# Side-chain recognition between a nanobody and a CopG family protein

The target was a ribbon-helix-helix protein of the CopG family from Bacillota, possibly a single domain of it.

Target sequence: MATTNITVRLEDFLLDQVDDYCKKNEITRSDLIRNSLLEKLKEPDILQVSEADIKSKIEKSYKLLDINFETQKFIVAKGVRSISFSYELQDNNKQLVIRDSIGRIVQIISML

Starting nanobody (VHH), numbered sequentially along the chain: QLQLQESGPGLVKPSETLSLTCTVSGGSISTRGILWGWIRQPPGKGLEWIGYIYNTRITVYNPSLENRVTISVDTSKNQFSLKLSSVTAADTAVYYCARRYVSVDSPRTPVYRGQGTLVTVSS

Co-folded model of the target and the binder:
């Protein structure tokens, strides 16, 4: 495939840091730049999470009474009381964030 | 019009099992989103939830009573029941069966209860 040369101007202090890094890691400036751009431009690593996965994780922490996957809300039992919570997947679906009825985070559950 | 009718013995001996049945008419016990349960009021004291069954499947008991309580459903008779074992005088109360609709979309709903039945624990 064809390649194209590019030129970029860097401050002296940044170039010094680049050269120090390259020396330590035994790579060239071009390797560092190319690899950094590939890393920045790669697609996000999004975890595949089903509704069953979400329900299972909630049930490990709560006595679940009801859940609505469209509104992302659920009700749990605590003693004889019922408490409403909401959930949201964050960090490319790797975290399940649980909030109370006024929006405060009460728990963050790893989906991993 | 929904009606809840408590039935069972009004007198129970200490150490025995208190057993009550609630007969539901004017509605189906299998309706989704409904909790069916028991509340009691000892003489001169406030109302106390004993426990309930939600969607005829998920039981929830008051932690102070949970080792003595069983709540069950008979859908063919449209009834649910309470068994409270090892009773003492402290279990003397008016017992009410109760119904409440509960869903994520309706967070506050009223409790609908029967007229109540007095159960006395005495020798």
């Amino acid at each position: 495939m064809a390649t194209t040369n590019i030129t970029v101007r860097l401050e002296d202090f940044l170039l010094d840091q680049v050269d120090d890094y390259c020396k330590k890691n035994e790579i060239t400036r071009s390797d560092l730049i190319r690899n950094s751009l590939l890393e920045k431009l790669k697609e996000p690593d999004i975890l595949q999470v089903s509704e069953a996965d979400i329900k299972s994780k909630i049930e490990k922490s709560y006595k679940l009474l009801d859940i609505n996957f469209e509104t992302q809300k659920f009700i749990v039992a605590k003693g004889v009381r019922s408490i409403s919570f909401s959930y949201e997947l964050q960090d490319n679906n790797k975290q399940l964030v649980i909030r109370d009825s006024i929006g405060r985070i009460v728990q963050i559950i790893s989906m991993l | 019009q929904l009606q809840l009718q408590e039935s069972g013995p009004g007198l129970v001996k200490p150490s025995e099992t208190l057993s009550l049945t609630c007969t539901v008419s004017g509605g189906s016990i299998s309706t989704r989103g409904i909790l069916w349960g028991w509340i009691r009021q000892p003489p001169g004291k406030g109302l106390e939830w004993i426990g309930y069954i939600y969607n005829t499947r998920i039981t929830v008991y008051n932690p102070s009573l949970e080792n003595r309580v069983t709540i069950s459903v008979d859908t063919s008779k449209n009834q649910f029941s309470l068994k409270l074992s090892s009773v003492t005088a402290a279990d003397t109360a008016v017992y009410y069966c109760a119904r409440r609709y509960v869903s994520v979309d309706s967070p506050r709903t009223p409790v609908y209860r029967g007229q109540g039945t007095l159960v006395t624990v005495s020798s």

All structures and binding effects described here, however plausible, were computed rather than measured.

## The CDR3 and CDR1 loops

The first mutant carried S103V, replacing a CDR3 serine that grazed target D66 and I75. Within the binder, this change decreased the predicted affinity, and the starting design remained the incumbent, the best so far. The mutant could not be placed reliably on the target, leaving the cause unclear.

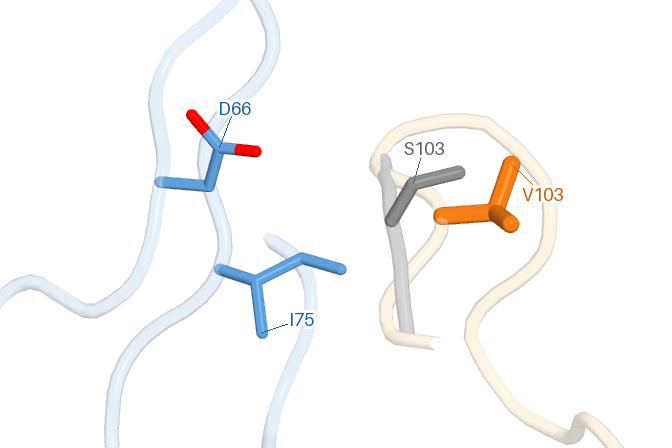
S103V beside target D66 and I75, with the old side chain gray, the new one orange and target residues blue. The close-ups each come from a single predicted structure, whose polar contacts are dashed; the discussion ignores those that don't recur across predictions.

I34Y/S106Y altered a CDR1 and a CDR3 residue, neither in steady contact with the target. Introduced together, the mutations improved the predicted affinity and were carried forward. Neither tyrosine made a lasting contact, but binder V104 gained a backbone hydrogen bond to target D66 and packing against I67. Binder I58 also reached target K63, while binder Y54 lost its packing against D66. The benefit was probably indirect and could not be assigned to either mutation.

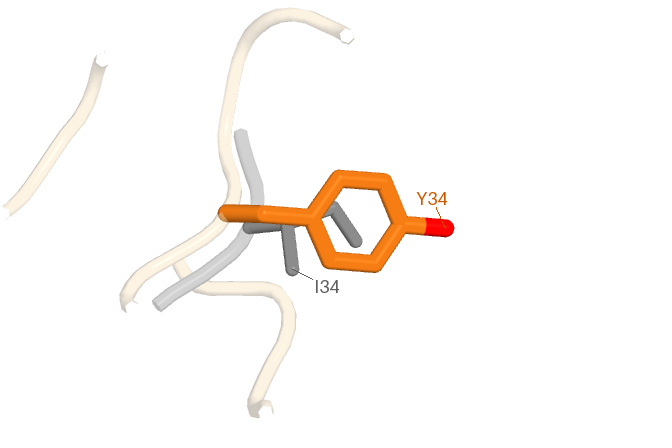
I34Y, with no target residue close enough to be drawn.

## CDR2 and the surface around target L65 and V80

Y61W enlarged a CDR2 residue that lightly touched target G79 and V80. The computed verdict was greatly reduced binding. No dependable pose emerged, but the larger ring may have been hard to accommodate beside this target loop.

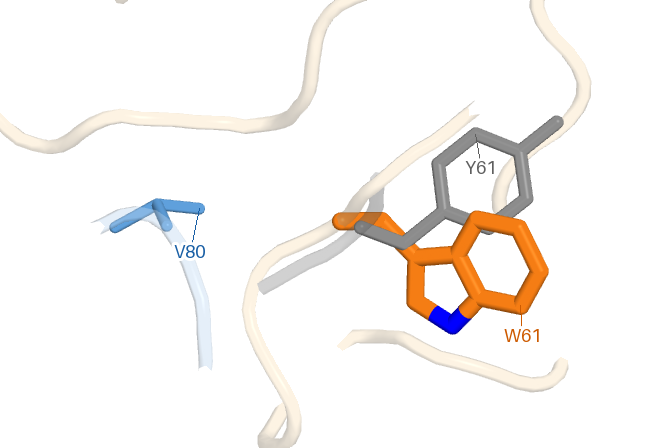
Y61W laid onto the incumbent's pose, near target V80.

Y52L/R100S replaced a CDR2 tyrosine resting against target V80 and a CDR3 arginine that skimmed target S82. The change sharply decreased the binder's predicted affinity. The mutant's placement was uncertain. Leucine may have covered V80 less well than a broad ring, although the loss of the arginine could equally have mattered.

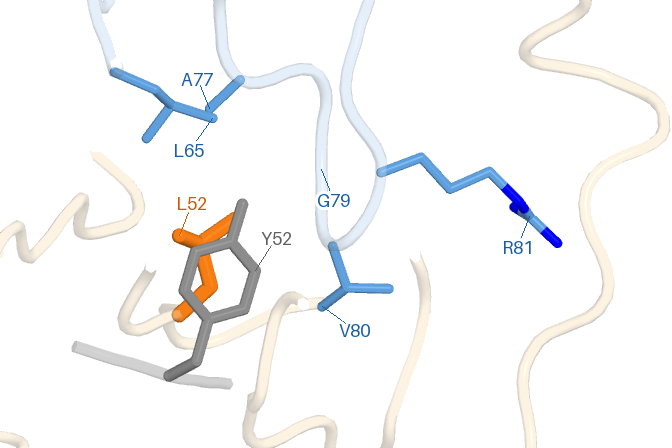
Y52L among target L65, A77, G79, V80 and R81.

I58W exchanged the CDR2 isoleucine lying against target K63 and L65. Introduced into the binder, it compromised the expected affinity. No convincing complex was obtained, and the rigid indole perhaps fitted this patch less well than a compact aliphatic group.

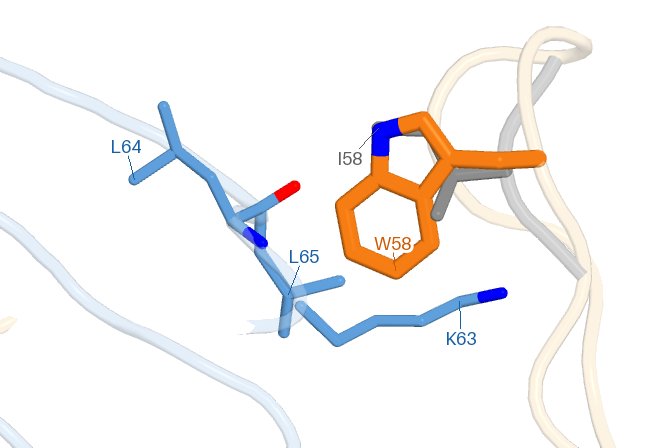
I58W laid onto the incumbent's pose, beside target K63, L64 and L65.

Y54F/S103Y removed the hydroxyl from a CDR2 tyrosine touching target L65 and enlarged the serine at the fringe of target D66 and I75. The predicted verdict was much weaker binding. Without a reliable pose the effects could not be separated, though the result, like that of S103V, was compatible with limited room at binder position 103.

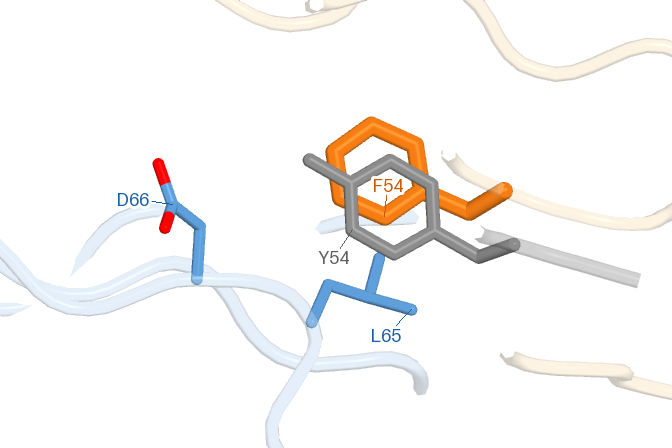
Y54F with target L65 and D66.

V60E put a carboxylate where a CDR2 valine had nestled against target K63 and A77. This change greatly decreased the modelled affinity. Its contacts could not be established. Although a lysine was nearby, the site probably offered mainly that residue's hydrocarbon stem and the alanine methyl, poor compensation for stripping water from a charge.

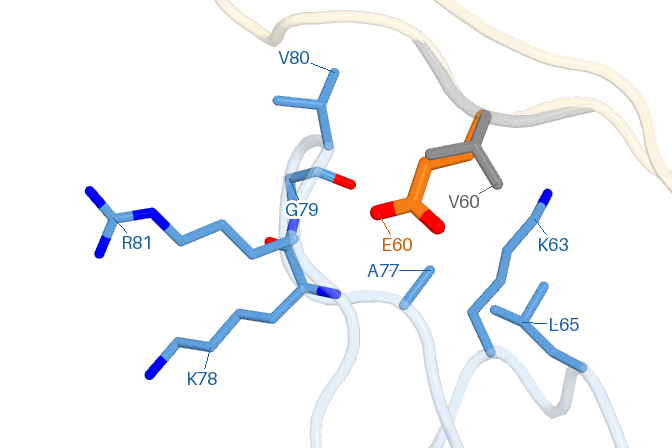
V60E laid onto the incumbent's pose, with target K63, L65 and A77 through R81.

Y54F/P107F again changed the tyrosine on target L65, now with a CDR3 proline that brushed target I75, S82 and S84. The pair gave a lower predicted affinity and no trustworthy pose. Either the missing hydroxyl or the loss of proline's restraint on the loop could have been responsible.

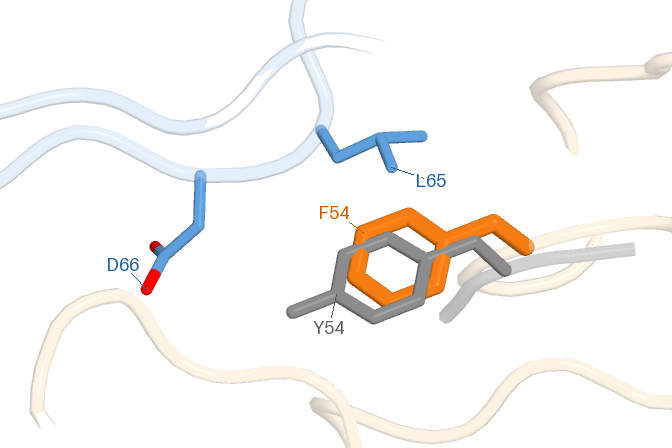
Y54F next to target L65 and D66.

## CDR3 and the target strands from D66 to I75

V104Y replaced a CDR3 valine that lay across target D66, I67, N68, K73, F74 and I75 and made a backbone hydrogen bond to D66. The computed verdict was improved binding, and the mutant became the incumbent. Tyrosine covered the same residues, while the backbone bond switched to target S84. Elsewhere, target D66 gained a salt bridge from binder R32 and both a hydrogen bond and packing from binder Y54, although binder I58 left target K63. Better pairing of the aspartate plausibly contributed to the gain.

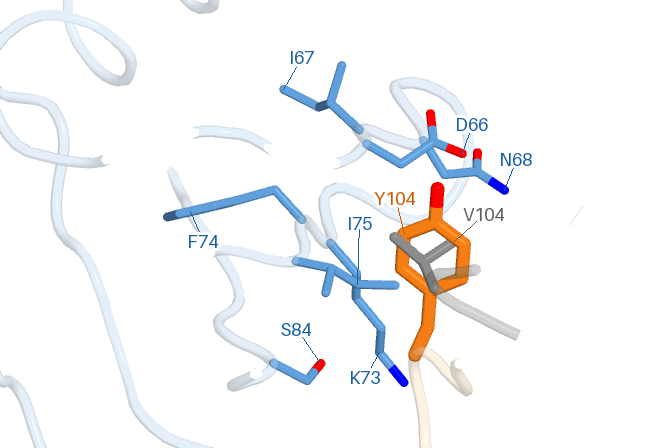
V104Y with target D66, I67, N68, K73, F74, I75 and S84.

Y54F/Y104V removed the hydroxyl from the tyrosine now bonded to target D66 and restored valine on the strand patch. Within the binder, these changes decreased the predicted affinity. V104 recovered its backbone bond to D66, but F54 touched only target L65, and the R32 salt bridge disappeared. Binder I58 and V60 also lost packing, while V102 reached target L65 and D105 bonded to target N68. The reversion alone might have explained the decline, so the hydroxyl's share remained uncertain.

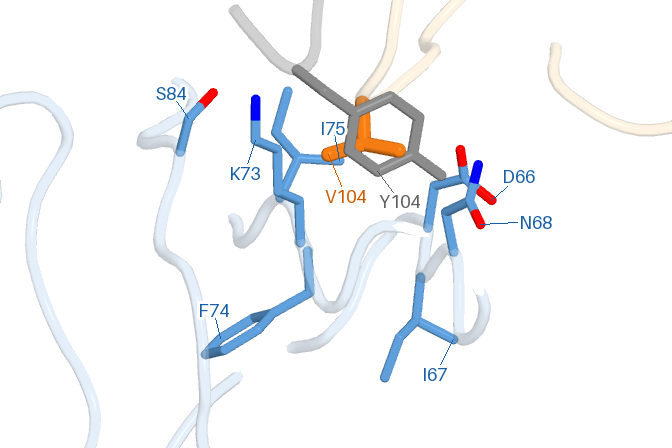
Y104V against target D66 through N68, K73 through I75, and S84.

V102L/Y104P lengthened a CDR3 valine touching target I75 and put proline in place of the tyrosine spanning the strands. Introduced into the binder, the pair improved the modelled affinity, and both mutations were kept. L102 still met I75, and P104 retained the tyrosine's packing partners without the bond to target S84. Binder D105 traded a salt bridge with target K73 for hydrogen bonds to N68 and T71 and packing against T71, while binder R100 lost a hydrogen bond to target S82. Proline may have stiffened the loop in a suitable shape, or leucine may have fitted better, but neither was tested alone.

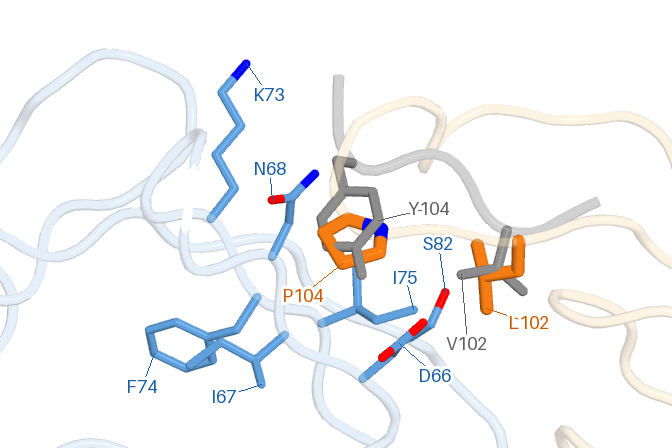
Y104P and V102L with target D66 through N68, K73 through I75, and S82.

## The partners of target D66

Y54E replaced the binder tyrosine that lay against target L65 and D66 and hydrogen-bonded to the latter. The predicted verdict was severely reduced binding. The complex could not be modelled with confidence, but glutamate would be expected to cover the leucine poorly and repel the aspartate.

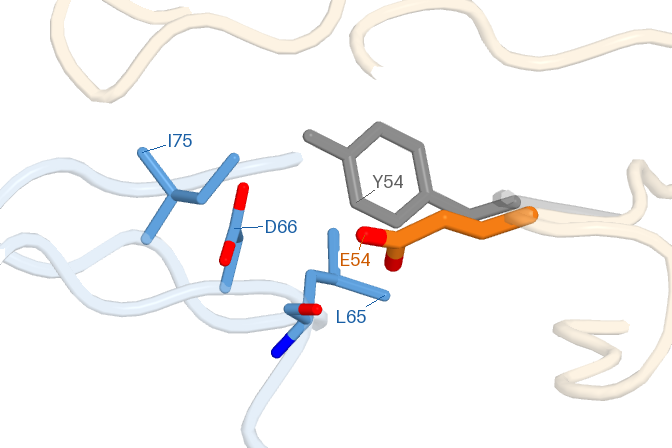
Y54E laid onto the incumbent's pose, near target L65, D66 and I75.

R32E/S103A reversed the charge of the CDR1 arginine paired with target D66 and trimmed the serine grazing target I75. The change decreased the binder's expected affinity. E32 found no stable partner, whereas A103 kept the serine's faint contact, making the lost salt bridge the likelier cause.

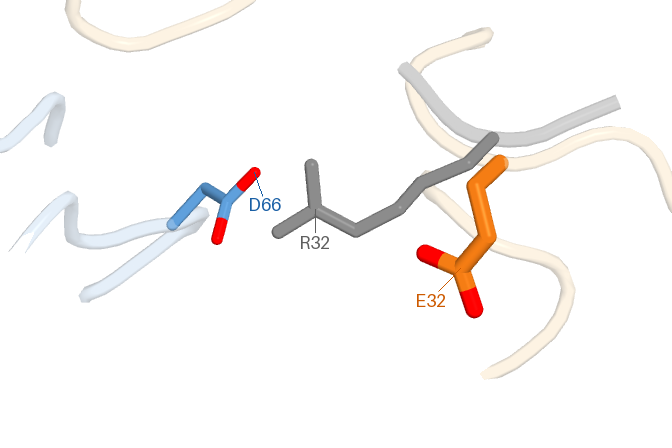
R32E and target D66.

R32S/R108P removed the same bridging arginine along with a CDR3 arginine in marginal contact with target S101. Together they gave a predicted affinity that was badly compromised. Neither new residue engaged the target steadily, and binder P107 lost its packing against target S84. Since even charge reversal at position 32 had accompanied a smaller loss, the new proline may have added a penalty by distorting CDR3.

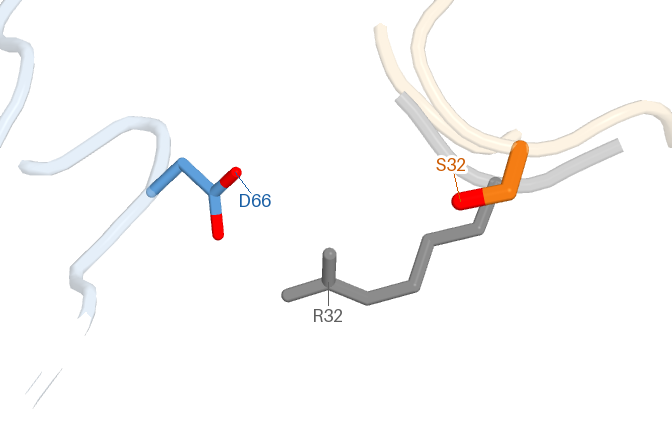
R32S and target D66.

Y54M substituted a flexible, uncharged chain for the ring on target L65 and D66. The computed verdict was far weaker binding. Methionine only brushed L65 and lost D66, and new contacts from binder N62, L102 and P104 to target V80, S82 and S84, respectively, did not compensate. Taken with Y54E, this suggested that the site depended on tyrosine's shape and hydrogen bonding, beyond simply excluding negative charge.

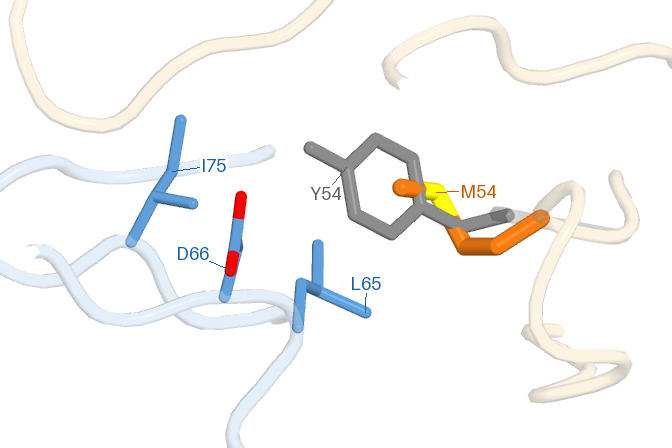
Y54M beside target L65, D66 and I75.

## The flanking contacts of CDR2 and CDR3

V60W/P107N changed the binder valine against target K63 and A77 and the proline against target S84. These mutations greatly decreased the predicted affinity and left the pose unresolved. Crowding by tryptophan and a looser CDR3 were both plausible causes.

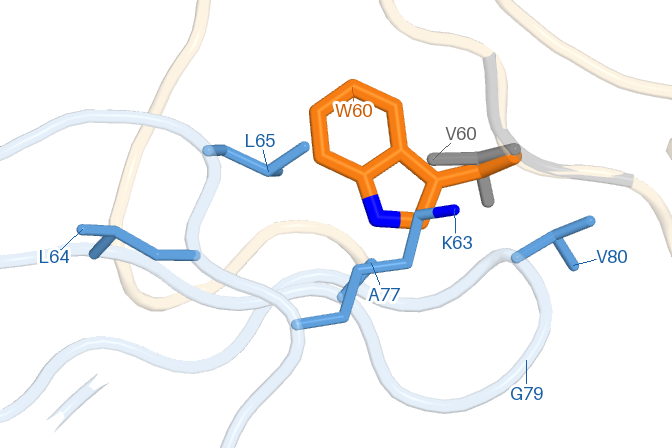
V60W laid onto the incumbent's pose, with target K63 through L65, A77, G79 and V80.

S103A/D105N altered the serine near target I75 and neutralized the aspartate hydrogen-bonded to target N68 and T71. Introduced into the binder, the pair gave a much lower modelled affinity. No reliable pose was found. S103A had earlier been part of a milder loss, which cast suspicion on D105N: an amide has a donor in place of one acceptor oxygen and might not have sustained the same bonds.

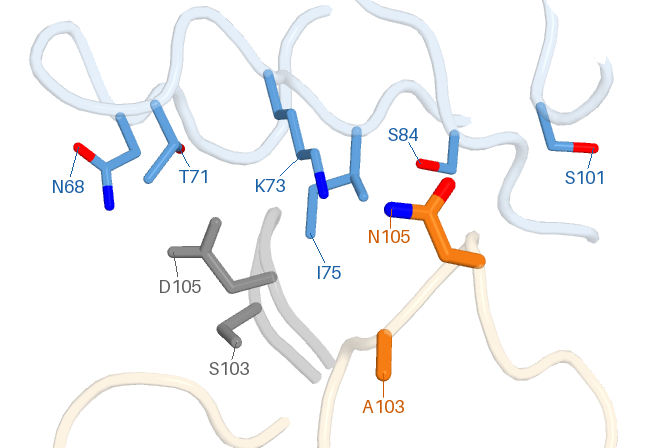
D105N and S103A laid onto the incumbent's pose, with target N68, T71, K73, I75, S84 and S101.

I58P replaced the CDR2 isoleucine resting on target L65. The predicted verdict was a large reduction in binding. Proline made no steady contact, and binder V60 lost its hold on target K63, suggesting a disturbed backbone as well as lost hydrophobic packing.

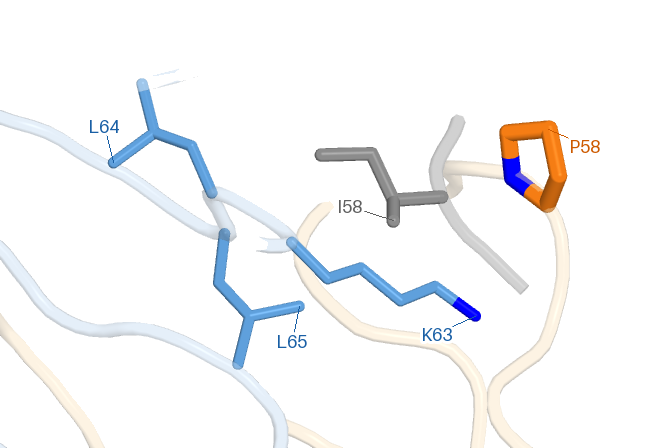
I58P near target K63, L64 and L65.

T59F/P107A changed a CDR2 threonine with a backbone hydrogen bond to target K63 and the proline lying on target S84. Within the binder, the pair decreased the computed affinity. F59 preserved the backbone bond, while A107 only skimmed target I75, S82 and S84. Binder L102 gained packing against S82, and P104 a backbone bond to S84. Losing the proline may have outweighed these gains, though a cost from phenylalanine was not excluded.

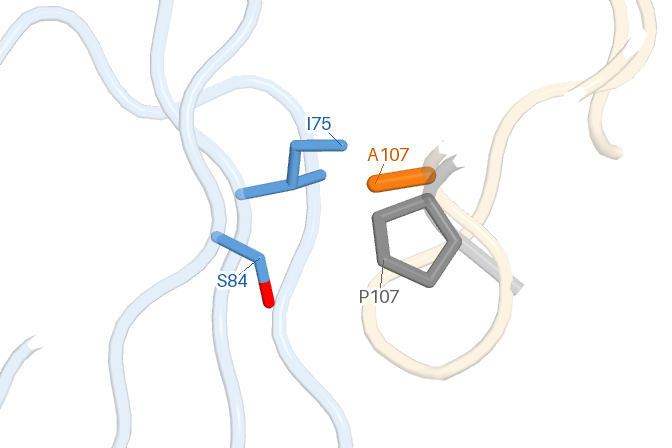
P107A with target I75 and S84.

## The interface as a whole

The best design was the incumbent established by V102L/Y104P. It differed from the start by I34Y/V102L/V104P/S106Y, had a confidently modelled interface and was predicted to bind far better.

Final sequence: QLQLQESGPGLVKPSETLSLTCTVSGGSISTRGYLWGWIRQPPGKGLEWIGYIYNTRITVYNPSLENRVTISVDTSKNQFSLKLSSVTAADTAVYYCARRYLSPDYPRTPVYRGQGTLVTVSS

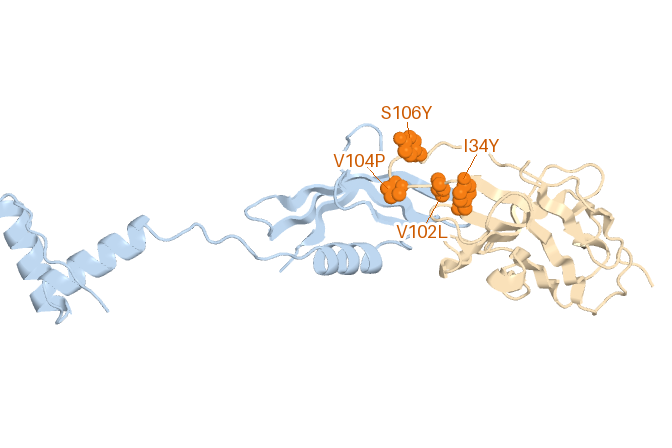
The final complex, with the target pale blue, the binder pale orange and side chains that differ from the start as orange spheres.

The predictions favored a binder that combined close nonpolar packing with well-matched polar groups. In CDR3, this meant leucine at 102 against target I75, proline at 104 across the strands, aspartate at 105 bonded to target N68 and T71, and proline at 107 against target S84. Position 104 kept the same packing partners as valine, tyrosine or proline, with proline faring best in the company of L102. Target D66 was best served by a positive charge at binder 32 and a tyrosine at 54, whose ring also covered target L65.

In CDR2, the models preferred compact aliphatic residues, I58 on target L65 and V60 on target K63 and A77, on either side of the backbone bond from T59. The binder's aromatic W49 and Y52 covered target V80, and its P63 met target G79. The tyrosines at binder 34 and 106 were favored as a pair despite making no steady contact.

The predictions argued against acidic residues at binder 54 and 60, methionine at 54, tryptophan at 58 or 61, proline at 58 and valine at 103. Paired mutations also cautioned, less directly, against giving up the binder's R32, Y52, D105 or P107, or placing proline at 108.